Student: The target is bacterial pyrimidine/purine nucleoside phosphorylase: MSDKFDNVSVGKKANVFFDGKCVSHSVFFPDGSRKTVGVILPGSQLTFNVGAPELMEITSGTCDVKIAGEAAFKTYTAGTSFKVAENGSFDIHAKDEVNYVCSFG

The starting antibody Fv, with heavy (HC) and light (LC) chains each numbered sequentially, is: VH: EVKLQQSGAELVKPGASVKLSCTASGFTFTNSYMHWVKQRPGQGLEWIGRIYPGSGSTKYDPKFQGKATITVDMYSNIAYLRLTSLTSEDTAVYYCGRSVGGGPINLWGAGTTVTVSS VL: DIELTQSPSSVPVTLGESVSISCRSSTSLLEDDNYSPLYWFLQRPGQSPQLLIYYATLRFSGVSDRFSGSGSGTDFTLRISRVEAGDFGVYYCLQGYYFPYTFGSGTKLEIK

Structure prediction before any mutation:
Amino acid sequence: MSDKFDNVSVGKKANVFFDGKCVSHSVFFPDGSRKTVGVILPGSQLTFNVGAPELMEITSGTCDVKIAGEAAFKTYTAGTSFKVAENGSFDIHAKDEVNYVCSFG
Amino acid sequence: EVKLQQSGAELVKPGASVKLSCTASGFTFTNSYMHWVKQRPGQGLEWIGRIYPGSGSTKYDPKFQGKATITVDMYSNIAYLRLTSLTSEDTAVYYCGRSVGGGPINLWGAGTTVTVSS
Amino acid sequence: DIELTQSPSSVPVTLGESVSISCRSSTSLLEDDNYSPLYWFLQRPGQSPQLLIYYATLRFSGVSDRFSGSGSGTDFTLRISRVEAGDFGVYYCLQGYYFPYTFGSGTKLEIK
Repeated sequence: MSDKFDNVSVGKKANVFFDGKCVSHSVFFPDGSRKTVGVILPGSQLTFNVGAPELMEITSGTCDVKIAGEAAFKTYTAGTSFKVAENGSFDIHAKDEVNYVCSFG
Repeated sequence: EVKLQQSGAELVKPGASVKLSCTASGFTFTNSYMHWVKQRPGQGLEWIGRIYPGSGSTKYDPKFQGKATITVDMYSNIAYLRLTSLTSEDTAVYYCGRSVGGGPINLWGAGTTVTVSS
Repeated sequence: DIELTQSPSSVPVTLGESVSISCRSSTSLLEDDNYSPLYWFLQRPGQSPQLLIYYATLRFSGVSDRFSGSGSGTDFTLRISRVEAGDFGVYYCLQGYYFPYTFGSGTKLEIK
């Protein structure tokens, strides 16, 4: 997995969630698609509700994630990912600084 | 060359079914969404639904549930739209379109005209 | 279903003039991030639609800088500077966030 995206446009205004515990920027690709690149601060325990389906790729750090409808939290580290269905939700507990890439649709 | 090639015009009788095709070339078919859009004569655009060829997953406008079925042939890179129980209200141009990564439809076919006539 | 109401329904324009077209959504299209999945298309007579603007404000590759999009949430505008002969046709907005995806009612740009 590459450490960077090439030939993209970046939204200058950050997306700020949960009083700054999660911050991301939107990244726009030449084919018209969008992803977000973000960070969740250590010790955060957050619940995200999603509209469109999402793929969450963890690029650094360690977190525990429970997707709504599943029985238990699972641990995710760098190089691992999880999917959230349309109109779904997930709880994420960041054990340290967690960096991620979120893809939509 | 990136393109979508649609099948030719159809003249069909009420009550029949028709299957339209949209052949994709020049891009990775399995990583794209394929959409179908209806346009009645002199009217606006209506989104019918989409399919993700990589998984076969579909979404439809509820107005077209039971009327329209979207499928793919992964080996030939073809998306299909099947319309059943045709009535005069199904007379329209049907477009296929492609989107990537949750983005907009950024590539369109030329459209297929379906005429439902008694 | 989300309704997208476009205004005006048609507008006569002289070549070289500028024009603005409105699209109003019945529901806010602003996600938790700062972007609205609202897209603009041009359909020239006898042709399939062509993407102009995506995410309300971003110009698609190859689209003239005479086209610009603005707005977020419920109110969106497409601006066309120095209208050329190739700009005449019907303009549609499309929302791509809530299923089912819905097109606006259309705005016809015609020669005055």

Tutor: Every structure and binding outcome here is computed rather than measured.

Student: LC E31 forms a salt bridge with target R34. Does the LC E31P variant bind less well than the starting design?

Tutor: No, it is predicted to bind about as well, so the start remains the parent, our best design so far. Proline loses the bridge, but new contacts from HC K59 to target E86 and LC Y97 to target G51 may compensate.

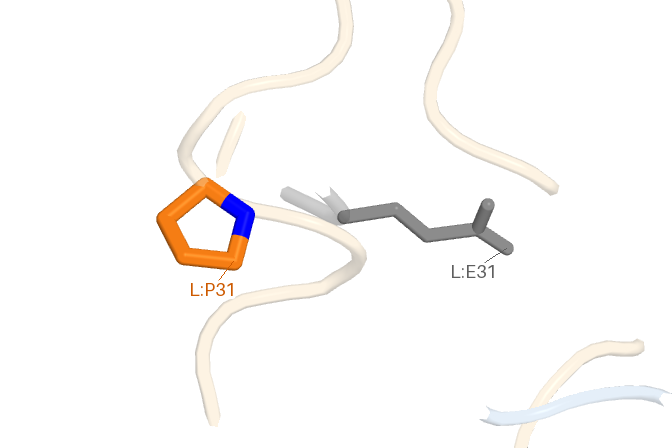
LC E31P, with the old binder overlaid on the new pose, shows the old side chain gray and the new orange; target residues, blue elsewhere, are too distant to draw. In every panel, a dashed line is a polar contact in that particular model; a bond that most other predictions lack is treated as absent in the text.

Student: LC L58 rests against target F28, while LC Y97 has no steady contact. I'm curious whether LC L58Y/Y97H holds the target more firmly.

Tutor: No, about as firmly in the prediction, so the parent stays. The new tyrosine reaches target S9 as well as F28, but the histidine finds no partner and HC P104 leaves target G32, perhaps an even trade.

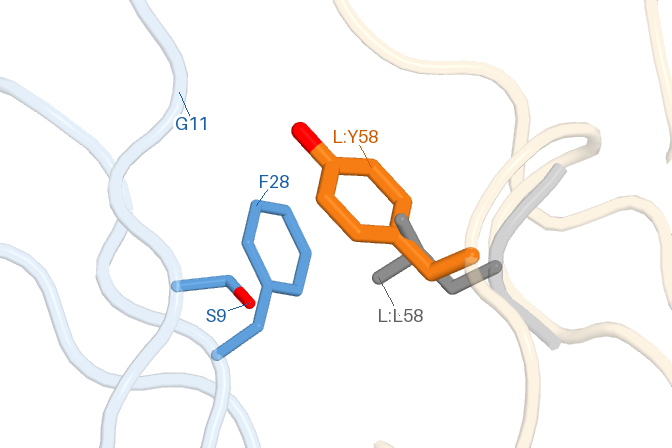
LC L58Y is shown with target S9, G11 and F28.

Student: HC P104 touches target G32, and LC F60 touches target D31. What happens with HC P104T/LC F60K?

Tutor: Predicted binding decreases. No reliable pose emerges, so contacts cannot explain the loss.

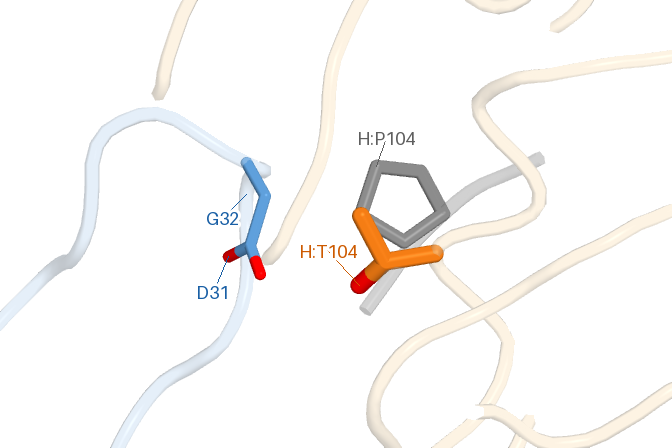
HC P104T is shown with target D31 and G32.

Student: HC S55 has no steady partner, and LC L58 meets target F28. Is HC S55D/LC L58F predicted to be the better binder?

Tutor: Yes, predicted far better, and it becomes the parent. The phenylalanine meets target F28, while the aspartate makes no lasting contact. LC E31 gains packing against target R34 and F104, and LC Y97 against target A52. Pairing two aromatic rings may help, but neither swap can be credited alone.

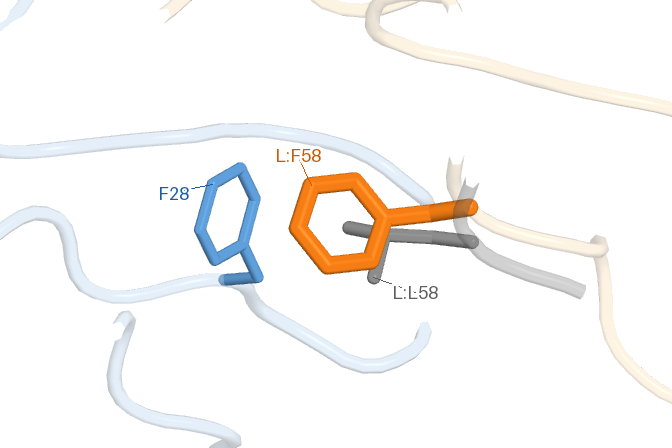
LC L58F is shown with target F28.

Student: LC Y97 now touches target G51 and A52, hydrogen-bonding to the former's backbone, and LC F99 lies against target P53 and E86. Does LC Y97W/F99L bind less well than the parent?

Tutor: Yes, less well by prediction. Tryptophan keeps the packing without the hydrogen bond, and leucine loses target P53. Those losses may outweigh polar contacts gained elsewhere.

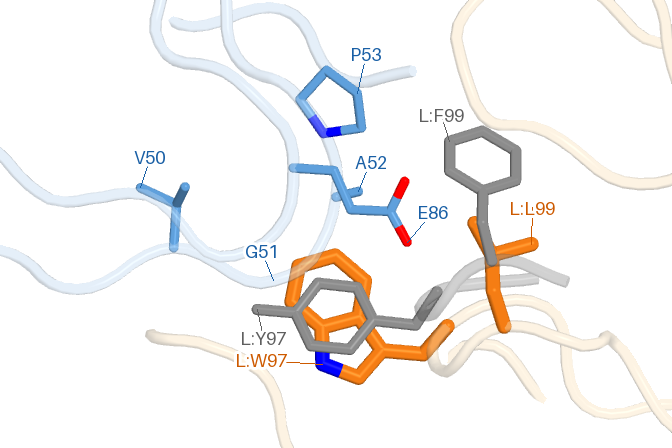
LC Y97W/F99L is shown with target G51, A52, P53 and E86.

Student: HC P104 still sits against target G32. Does HC P104G leave the target more firmly bound?

Tutor: Yes, more firmly in the model, making this the parent. Glycine only grazes target D31 and G32, but HC D55 gains a salt bridge to target K83, and HC V100 reaches target S33. Removing the rigid proline may let the loop settle better, despite a lost backbone hydrogen bond.

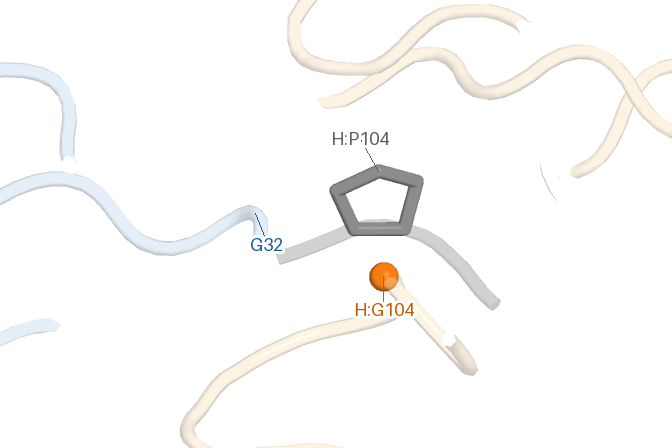
HC P104G is shown with target G32.

Student: HC D55 has that bridge, and LC F58 touches target S9 and F28. What happens with HC D55T/LC F58L?

Tutor: Predicted binding decreases sharply. Threonine cannot form the bridge, and leucine keeps only target F28. Losing the charge, the ring or both could be responsible.

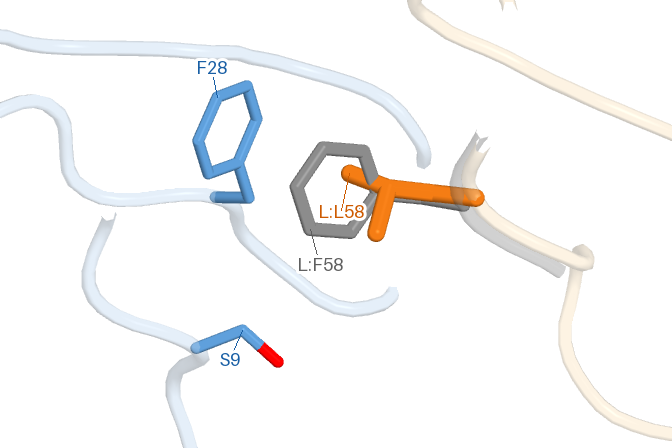
LC F58L is shown with target S9 and F28.

Student: LC Y55 lies against target F28 and R34, while LC Y98 skims target G51 and N87. Is LC Y55I/Y98W predicted to be better?

Tutor: No, predicted far worse. Tryptophan sits closer to its neighbours, but isoleucine loses target R34, and LC D32 loses packing with target R34 and F104. A broad ring may be needed to span target F28 and R34, though the swaps aren't separated.

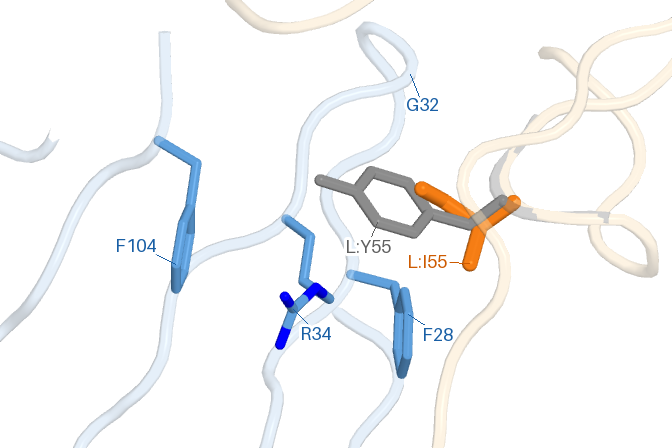
LC Y55I is shown with target F28, G32, R34 and F104.

Student: HC K59 forms a salt bridge with target E86, and LC Y97 touches target G51 and A52. Does HC K59M/LC Y97R bind less well?

Tutor: No, it is predicted to bind better and becomes the parent. Methionine rests against target E86, arginine has no steady partner, and the HC D55 bridge lapses. New hydrogen bonds join the backbones of HC G102 and target G105, and LC D33 to target S26, so the benefit may be indirect.

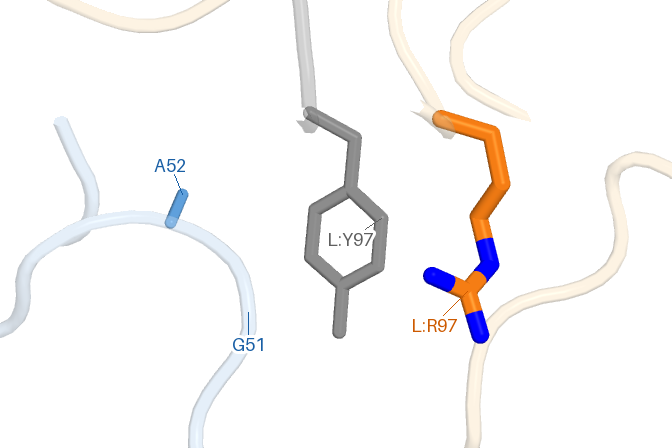
LC Y97R is shown with target G51 and A52.

Student: HC Y33 touches target G105. LC Y54 meets target G32 and hydrogen-bonds to the target F29 backbone. I wonder whether HC Y33Q/LC Y54R binds more firmly.

Tutor: No, far less firmly, as computed. Arginine preserves both contacts, but glutamine scarcely reaches the target and the HC G102 backbone bond disappears. A looser hold on the target's C-terminus may contribute.

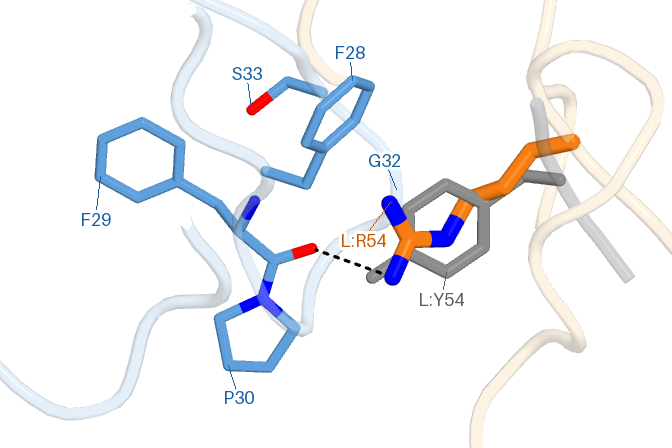
LC Y54R is shown with target F28, F29, P30, G32 and S33.

Student: HC G101 brushes target G32, S33, F104 and G105, while LC F60 rests on target D31. What happens with HC G101S/LC F60V?

Tutor: Predicted binding falls steeply. Serine contacts target G105, while valine loses target D31 and only grazes P30. Valine may be too short, or the heavy-chain loop may need glycine's flexibility.

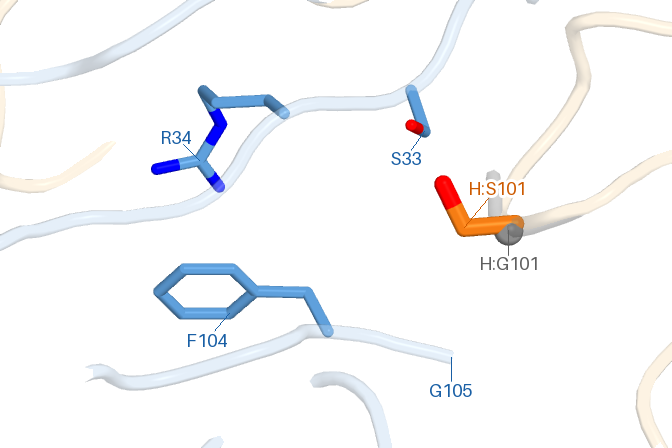
HC G101S is shown with target S33, R34, F104 and G105.

Student: HC D55 now just brushes target K83, and HC N106 hydrogen-bonds to the target D31 backbone. Is HC D55S/N106R predicted to be better?

Tutor: No, predicted far worse, with no dependable pose. Arginine might not fit where the compact asparagine bonds, but that is conjecture.

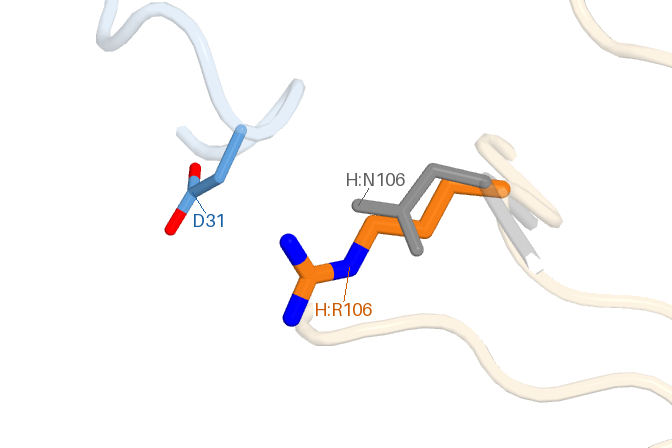
HC N106R is shown with target D31.

Student: HC V100 contacts target D31 and S33, and LC Y101 skims target G105. Does HC V100T/LC Y101F bind less well?

Tutor: No, about as well by prediction, and the parent stays. Threonine hydrogen-bonds to target D31 but leaves S33, and phenylalanine has no steady contact. Both swaps roughly preserve shape, which may explain the tolerance.

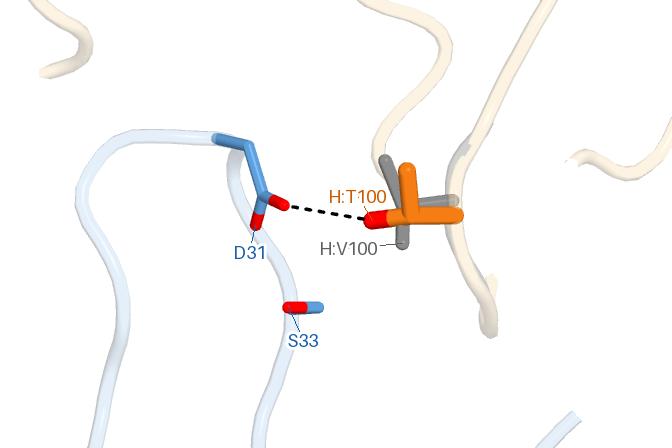
HC V100T is shown with target D31 and S33.

Student: HC Y33 still meets target G105, and LC Y54 target F29 and G32. Would HC Y33W/LC Y54F hold the target more firmly?

Tutor: No, less firmly in the model. Tryptophan keeps target G105, while phenylalanine touches target F28 and G32 but lacks the hydroxyl for the backbone bond. That loss or tryptophan's bulk could explain it.

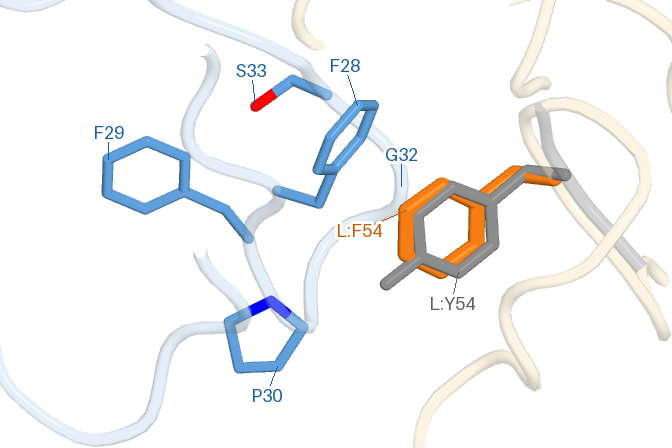
LC Y54F is shown with target F28, F29, P30, G32 and S33.

Student: HC D55 hardly reaches target K83, and LC R97 has no steady partner. What happens with HC D55S/LC R97Q?

Tutor: Predicted binding drops greatly. Neither new residue engages the target, so direct contacts explain little. Elsewhere, HC G102 loses its backbone bond and LC D33 loses target S26 and R34, suggesting a rearrangement that other new contacts cannot offset.

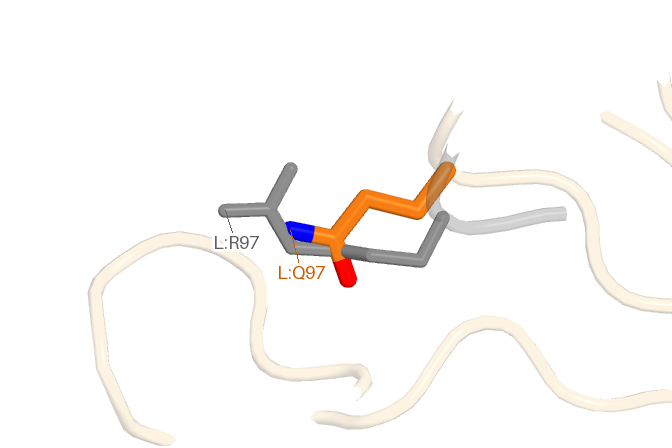
LC R97Q is shown with no target residue near enough to draw.

Student: LC Y39 grazes target G32. LC Y55 lies against target F28 and R34, hydrogen-bonding to the latter. Is LC Y39Q/Y55E predicted to be better?

Tutor: No, predicted far worse. Glutamate keeps both neighbours and forms a salt bridge with target R34, while glutamine makes no steady contact and the HC G102 bond is lost. The added charge apparently cannot make up for removing two rings.

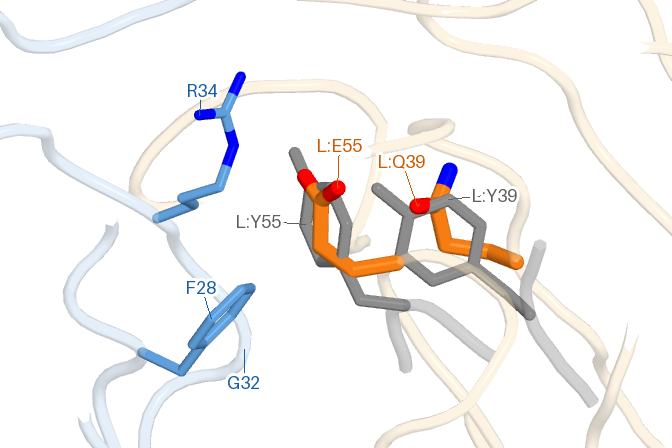
LC Y39Q/Y55E is shown with target F28, G32 and R34.

Student: HC Y52 brushes target K83. LC D33 hydrogen-bonds to target S26 and forms a salt bridge with target R34. Does HC Y52N/LC D33T bind less well?

Tutor: Yes, less well by prediction. Asparagine finds no partner, and threonine trades both polar links for contact with target F17. LC Y55 also loses its hydrogen bond to target R34, so a weakened network there is a plausible cause.

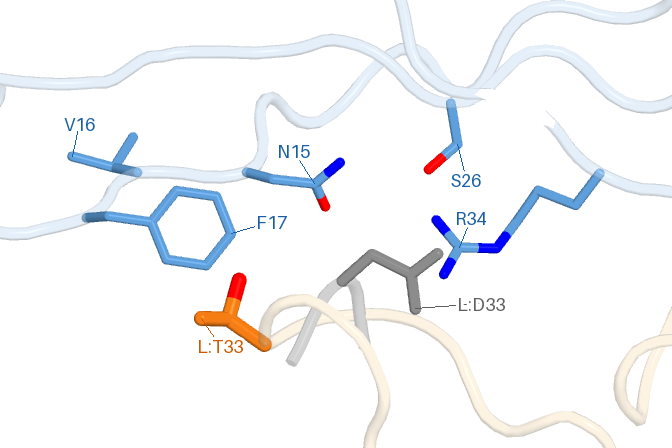
LC D33T is shown with target N15, F17, S26 and R34.

Student: Starting again from those LC D33 links to target S26 and R34, I'm curious whether LC D33W alone binds more firmly.

Tutor: No, far less firmly in the prediction. Tryptophan lies against target R34 but makes neither polar link, and LC D32 loses target F17. This single swap suggests that a small, acidic side chain suits the spot.

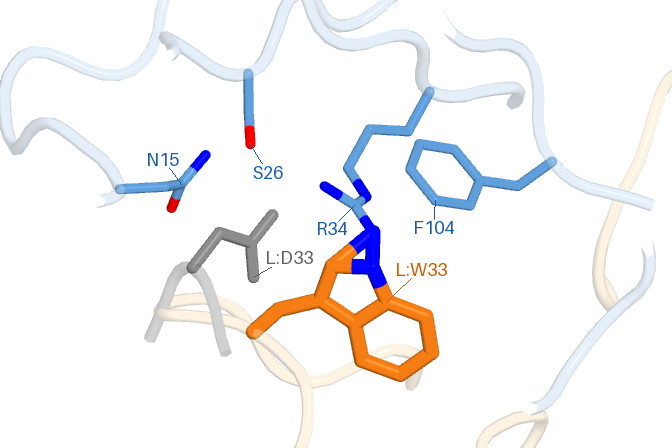
LC D33W is shown with target N15, S26, R34 and F104.

Student: Which design comes out best overall?

Tutor: The one carrying HC S55D/K59M/P104G and LC L58F/Y97R, predicted to bind far better than the start: VH: EVKLQQSGAELVKPGASVKLSCTASGFTFTNSYMHWVKQRPGQGLEWIGRIYPGDGSTMYDPKFQGKATITVDMYSNIAYLRLTSLTSEDTAVYYCGRSVGGGGINLWGAGTTVTVSS VL: DIELTQSPSSVPVTLGESVSISCRSSTSLLEDDNYSPLYWFLQRPGQSPQLLIYYATFRFSGVSDRFSGSGSGTDFTLRISRVEAGDFGVYYCLQGRYFPYTFGSGTKLEIK

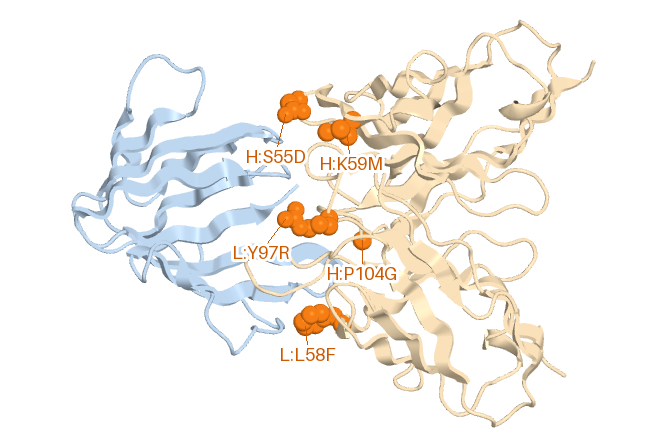
The final complex shows the target pale blue and the binder pale orange, with side chains that differ from the start as orange spheres.

Student: What does this target want from a binder?

Tutor: The predictions favor aromatic rings around target F28, supplied by LC Y35, Y55 and F58, and a small acid at LC 33 linking target S26 and R34. LC E31 also bridges to target R34, although the starting design tolerates its loss.

Along target F29 to S33, they favor backbone hydrogen bonds from LC Y54 and HC N106, a ring at LC 60, and valine or threonine at HC 100. Glycine is preferred to proline at HC 104, the only gain traced to one swap. HC Y33 and the HC G102 backbone hold target G105. HC D55, HC M59 and LC R97 are worth keeping, though their support comes only from paired swaps.

The predictions argue against bulk at LC 33 and, less certainly, against replacing the rings at HC 33 and LC 54, 55 and 60, even when the replacement offers a new salt bridge.